# Mutating a minibinder against the ATP synthase epsilon chain

The target was the ATP synthase epsilon chain from Desulfurobacteriaceae.

Target sequence: MAGKGIPAEMKLQLASATGKHYELTVKEVYVETDDGDLGVLPGHQPEFYRISAGFVSCRTADGEEVRKLVYNGFVQVEPDVVRIGVQEIYEPGEVDVEAVEREVAELKELLTSLGEEEEARRAEVEAEIARKEKLIRKAR

Starting minibinder sequence: GKKTVTLTITVTDKDGKKIEEINATYESEAPDVKEEIKKQFGIKEEDIISEEESEDGKTLIVILRVSGKQDGEEKEYDMTFTIEIEN

A model of the two together, with the target as the first chain:
Amino acid sequence: MAGKGIPAEMKLQLASATGKHYELTVKEVYVETDDGDLGVLPGHQPEFYRISAGFVSCRTADGEEVRKLVYNGFVQVEPDVVRIGVQEIYEPGEVDVEAVEREVAELKELLTSLGEEEEARRAEVEAEIARKEKLIRKAR
Amino acid sequence: GKKTVTLTITVTDKDGKKIEEINATYESEAPDVKEEIKKQFGIKEEDIISEEESEDGKTLIVILRVSGKQDGEEKEYDMTFTIEIEN
């Protein structure tokens, strides 16, 4: 297919580390990434992006619109498939925002207890706080 | 029975630098957790560059090569799926 025809459809493969899996035949995919919003049609050149938290939306070949909120992962784009691998996938409205806010508060407390010599651990905690805060913003 | 599965996915660049790492723990009733994960993540056998299993079968490592453009530059990455299983 490369260099000849653009396919009419592509695959969306979305999976979480918690065992959720979706495979859909789609006409388009929209993905919110750390580098900006990405709209993907069949034949799109290969790309790879990080996702801290963001919506994944698609229109299936049958015309159904599907929307998921994903947390902490990546998207790999190829001409015939979009692969998204993430820590967790939420249905709309599924995020317990108050619970995530408590997790953020606990991480901030942990951060105050880490010494200056623990730079790598501190950076990991700061990144997790940022990702969870983005999840909260997206879930509201 | 149910198995407790810890899945770690690590993305490294061609120089071995860790770009991203995610992990989670979940329960699975699948008879073959490695095959379940390959199906869930759409892993193609032709993309797998390494498969290893511990002697007790409780640790499985699958490495695959992925590629794409980032900032107009062609990039290759290794994706390592580390699967730890407890009954």

All structures and binding outcomes described here were computed, and none was measured.

## Around the binder's first helix and second strand

The first design carried G42E, and its predicted affinity was lower than that of the start. Binder G42, in the loop after helix 1, had only grazed target Q13 and R83. With glutamate there, the complex could not be modelled reliably. The loop may need glycine's small size or backbone freedom. The start remained the running best.

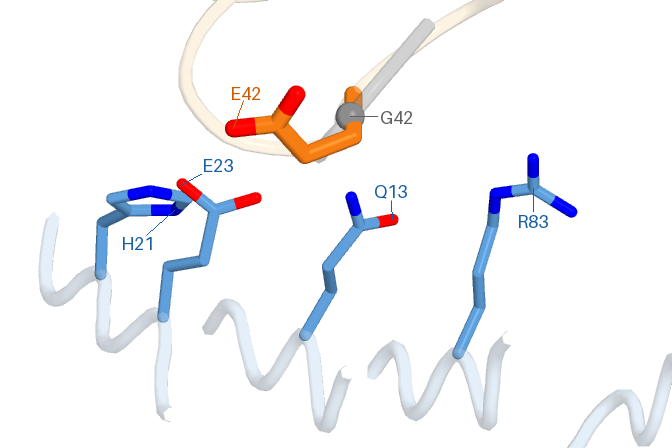
G42E near target Q13, H21, E23 and R83, with the old side chain in gray, the new one in orange and target residues in blue. Dashes in these pictures mark polar contacts in a single prediction; the text counts only contacts that most of the models share.

A24N also lowered predicted affinity and was dropped. Binder A24, on strand 2, had rested against target A17, whereas the asparagine variant had no dependable binding mode. A larger, polar side chain plausibly fitted poorly against that small nonpolar neighbor.

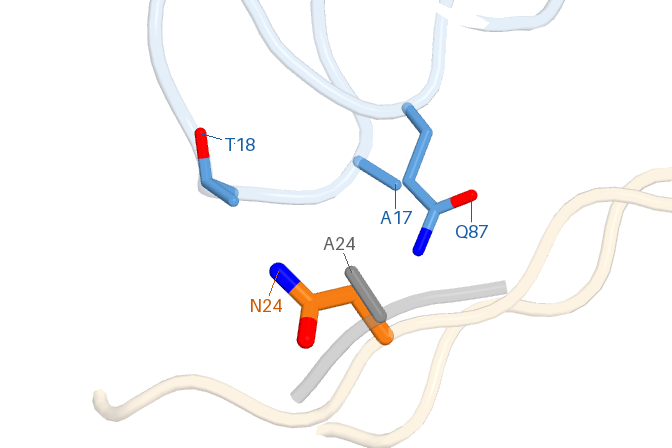
A24N beside target A17, T18 and Q87.

Q40F and Y77F together gave lower predicted affinity than the start. Binder Q40, on helix 1, had touched target G19 and H21, with hydrogen bonds to both, while binder Y77, on strand 5, had leaned on target F48. Phenylalanine cannot make glutamine's side-chain hydrogen bonds, but the variant's placement was too uncertain to show which mutation mattered. Neither was kept.

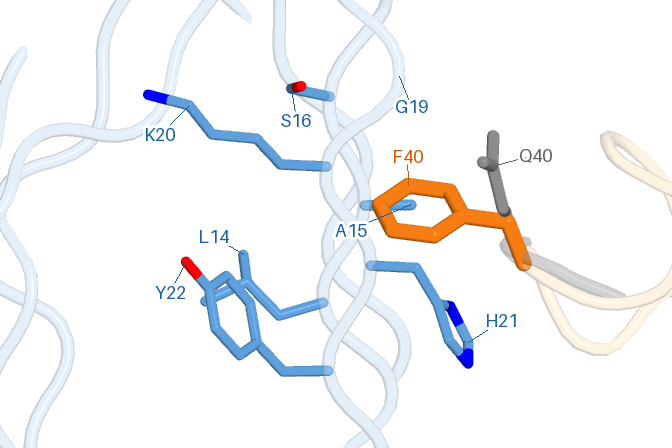
Q40F, with the variant laid onto the earlier design's pose, near target A15, S16, G19 and H21.

## The strands facing target P46, N72 and F74

With E21K and K69I, predicted affinity was much higher. Position 21, on binder strand 2, went from a marginal contact with target N72 to a backbone hydrogen bond with it. Position 69, on strand 4, kept its main-chain hydrogen bond to target P46, while binder Q40 lost its contact and hydrogen bond with target G19.

Because the new bond involved backbone, the gain may have reflected a better-seated strand more than lysine's charge. Neither mutation was tested alone, so they shared the credit, and both entered the running best.

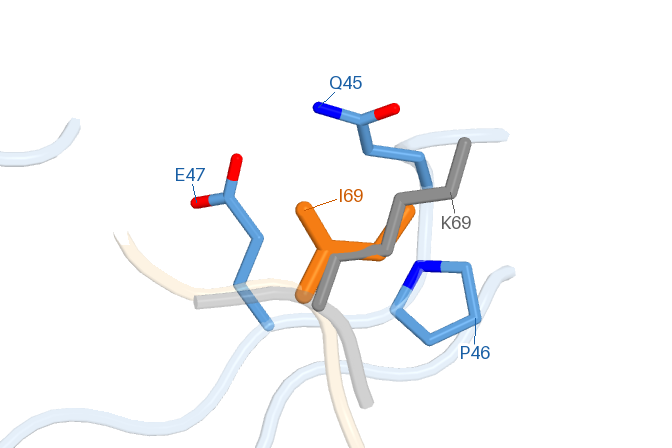
K69I beside target Q45, P46 and E47.

M79I raised predicted affinity further and was carried forward. On binder strand 5, methionine had touched target F74, and isoleucine reached both F74 and F48. Contacts also shifted elsewhere: binder V11 gained F74, binder I19 gained target R50, and binder I22 lost F74. Isoleucine is branched, less flexible than methionine and well suited to strands, so it probably offered a firmer surface to these aromatic rings.

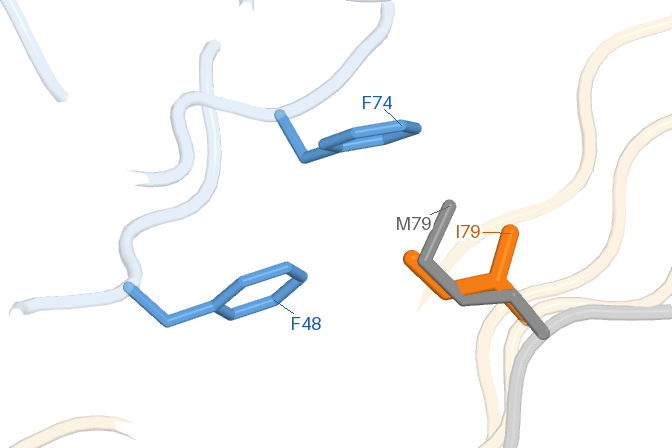
M79I against target F48 and F74.

Predicted affinity was far lower for the design combining I22H and G42Y. Binder I22, on strand 2, had nestled among target N72, G73, V86 and Q87, but histidine retained only N72 and Q87. Binder G42 had by now formed a backbone hydrogen bond to target R83, which tyrosine gave up for contacts with target Q13, Y22 and E23. The bond from binder K21 to target N72 and the contact of binder Y26 with target G19 also vanished.

Either a polar ring in a partly hydrophobic site or a bulky residue in the glycine loop could have caused the decline. Both mutations were discarded.

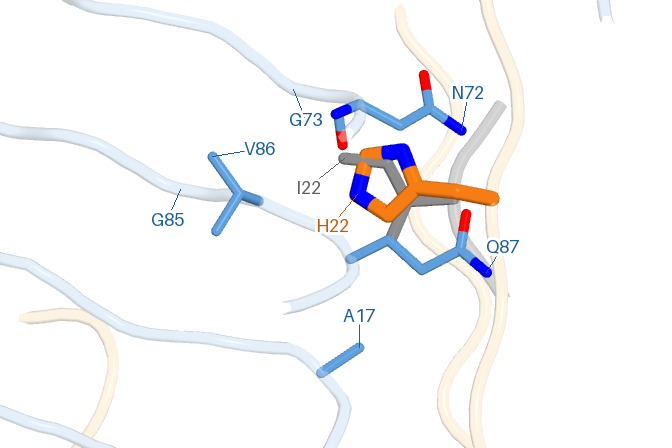
I22H among target N72, G73, V86 and Q87.

E20Q produced much higher predicted affinity and joined the running best. The glutamate on binder strand 2 had formed a salt bridge with target R50 and a hydrogen bond to target N72. Glutamine kept the hydrogen bond and lay against R50 and target G73, while binder I22 regained target F74.

Losing a salt bridge therefore need not be costly. A charged group pays heavily for shedding water, and the neutral amide may have settled more closely into the interface while still hydrogen bonding.

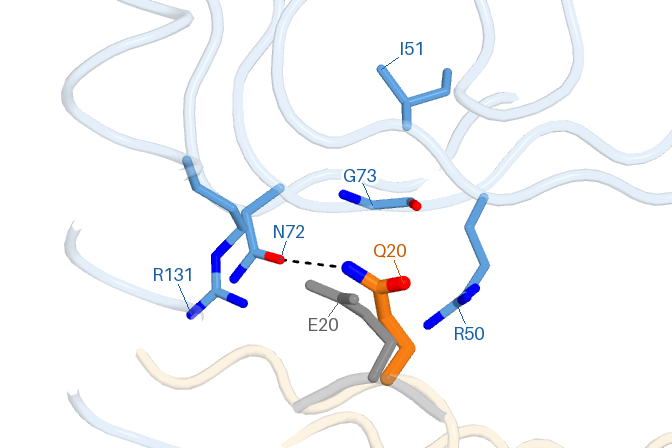
E20Q near target R50, I51, N72 and G73.

## Binder position 41 and the edge along target R50

The pair F41Y and Y77F sharply lowered predicted affinity and was not retained. Binder F41, on helix 1, had sat against target A15, S16 and G85. Tyrosine still touched A15 and G85 and added hydrogen bonds to the backbone of target S16 and A17. Binder position 77 contacted target F48 with either ring.

The contacts did not explain so large a loss. Burying the new hydroxyl may have cost more than its bonds returned, but an effect of Y77F could not be excluded.

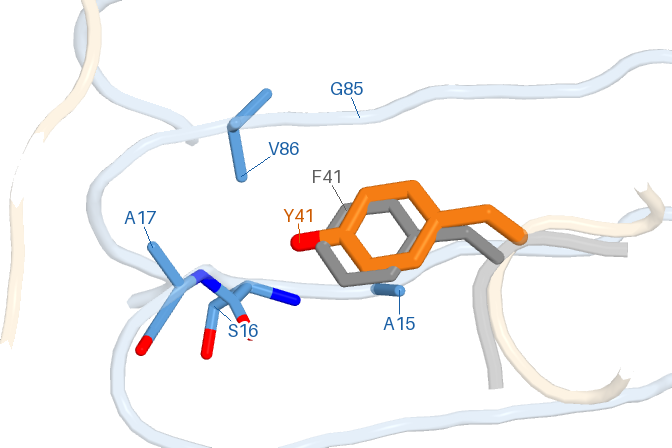
F41Y beside target A15, S16, A17 and G85.

I19L left predicted affinity about the same. On binder strand 2, leucine preserved both the backbone hydrogen bond to target R50 and the close contact with it. Binder Q20 gained a hydrogen bond to the backbone of target I51, and binder Q70 traded its bond to target D35 for one to the backbone of target F48. Either aliphatic isomer seemed adequate here, and the running best kept I19.

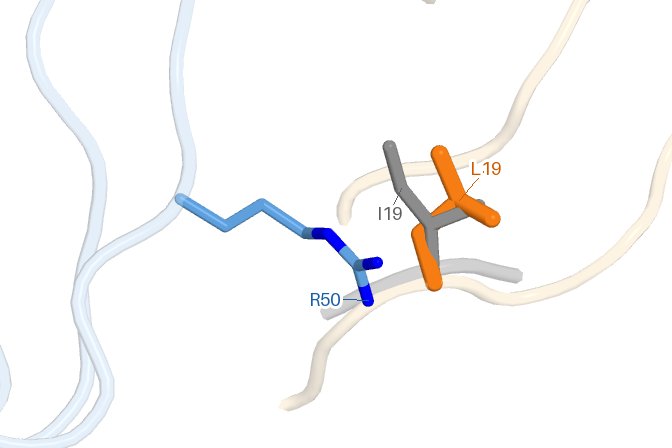
I19L next to target R50.

Far lower predicted affinity followed F41S. Serine lost the ring's contacts with target A15, S16 and G85 and made only a glancing approach to target R83. Those small target residues offer a surface that a broad, flat side chain can cover, and serine presumably left it bare. F41 stayed.

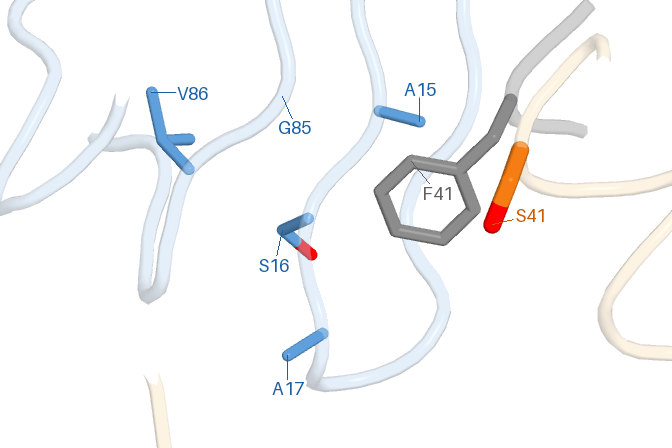
F41S near target A15, S16 and G85.

Q20P gave lower predicted affinity than the running best and was set aside. Proline touched target R50 and R131 but lost glutamine's contact with target G73 and its hydrogen bond to target N72. Neighboring binder I19 also lost its backbone bond to R50. Proline has no side-chain amide and restricts the main chain, so it probably disturbed this stretch of strand as well.

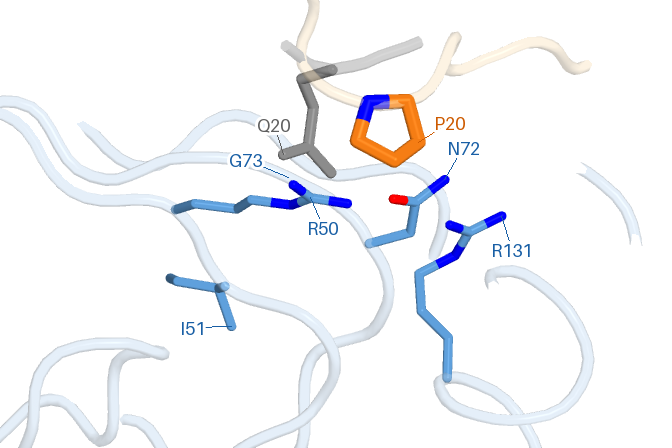
Q20P near target R50, N72, G73 and R131.

For N23E, predicted affinity was essentially unchanged. Asparagine and glutamate alike only brushed target Q87 from binder strand 2, so the added charge apparently had little to interact with. The running best retained N23.

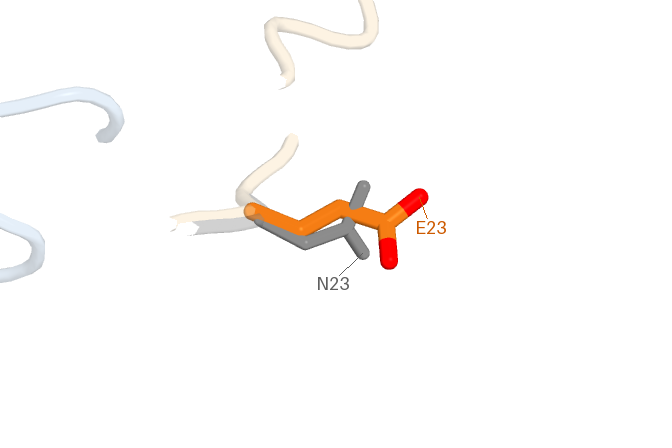
N23E, with no target residue close enough to be drawn.

## The surface from target A15 to G19

Y26F lowered predicted affinity and was not adopted. Binder Y26, on strand 2, had lain across target T18 and G19, and phenylalanine kept both contacts while adding target A17. The contacts offered no reason for the decline. The hydroxyl may have helped through solvation or within the binder's own fold.

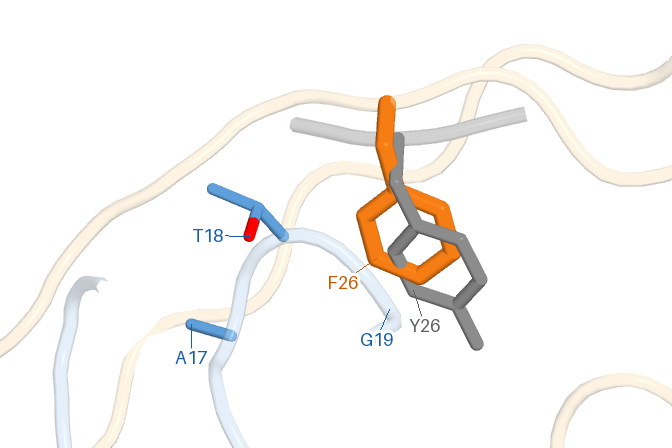
Y26F against target A17, T18 and G19.

With F41L, predicted affinity was again far lower. Leucine only skimmed target A15, losing S16 and G85, and binder I22 lost target F74. Taken with the serine result, this suggested that the site needed the reach and flat face of a ring, since hydrophobicity alone did not suffice. The running best was unchanged.

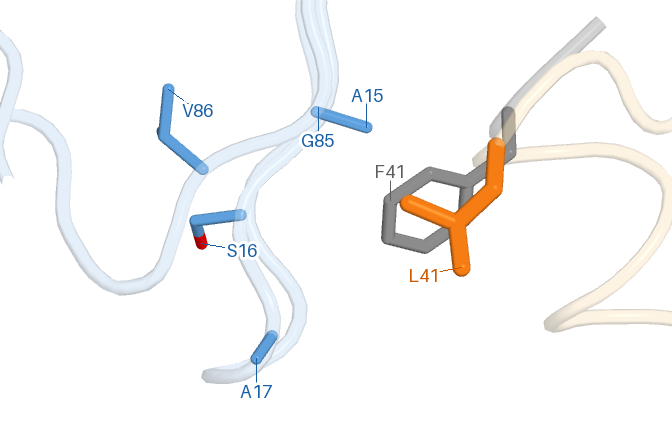
F41L near target A15, S16 and G85.

A design with A24F and Q40T had much lower predicted affinity and was rejected. In the running best, binder A24 touched target A17 and T18, and binder Q40 touched target H21. No trustworthy arrangement emerged for the variant. Crowding at position 24 would agree with the asparagine result, although the shorter, branched threonine in helix 1 might also have contributed.

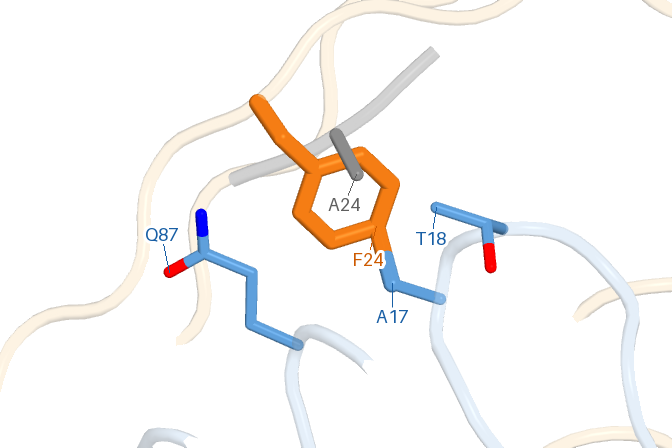
A24F beside target A17, T18 and Q87.

Combining A24V and I69F brought predicted affinity far lower, so neither was kept. Binder V24 held on to target A17 but exchanged T18 for Q87. Binder F69 preserved the main-chain bond to target P46 but lost isoleucine's contact with target Q45. Binder Y26 also came away from target T18 and G19, and binder I22 from target F74. Even valine's modest bulk may have displaced strand 2, though its effect could not be separated from that of I69F.

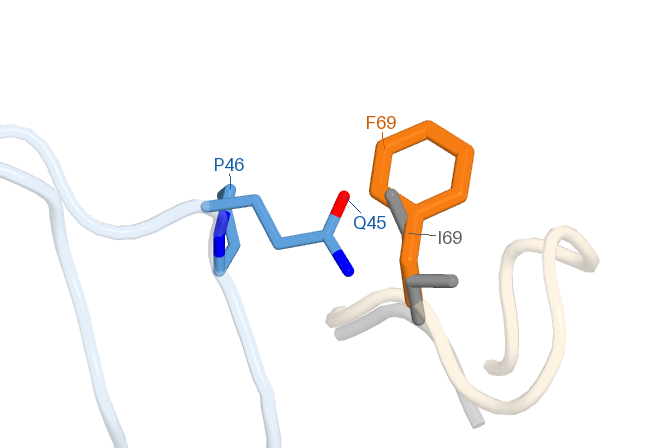
I69F beside target Q45 and P46.

## What the target asks of a binder

The best design overall carried E20Q, E21K, K69I and M79I. Its predicted affinity was much higher than that of the start, and its interface was modelled with confidence.

Final sequence: GKKTVTLTITVTDKDGKKIQKINATYESEAPDVKEEIKKQFGIKEEDIISEEESEDGKTLIVILRVSGIQDGEEKEYDITFTIEIEN

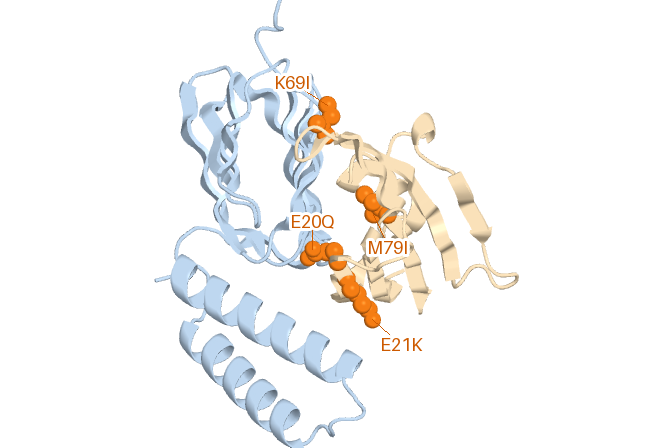
The whole final complex, with the target in pale blue, the binder in pale orange and side chains that differ from the start as orange spheres.

The predictions favored hydrophobic cover for target F48 and F74, supplied by binder V11, I22, V66, Y77 and I79, with isoleucine preferred to methionine at 79. Along target R50 and N72, they favored a neutral amide at binder position 20, flanked by backbone hydrogen bonds from positions 19 and 21. K21 and I69 were supported only as a pair. Position 19 accepted isoleucine or leucine, and peripheral position 23 tolerated a negative charge.

Over target A15 to G19, the predictions favored phenylalanine at binder position 41, alanine at 24 and tyrosine at 26, with glycine in the loop at 42. They argued against serine or leucine at 41, proline at 20, and larger residues at 24 or 42, although part of the evidence on size came from paired mutations.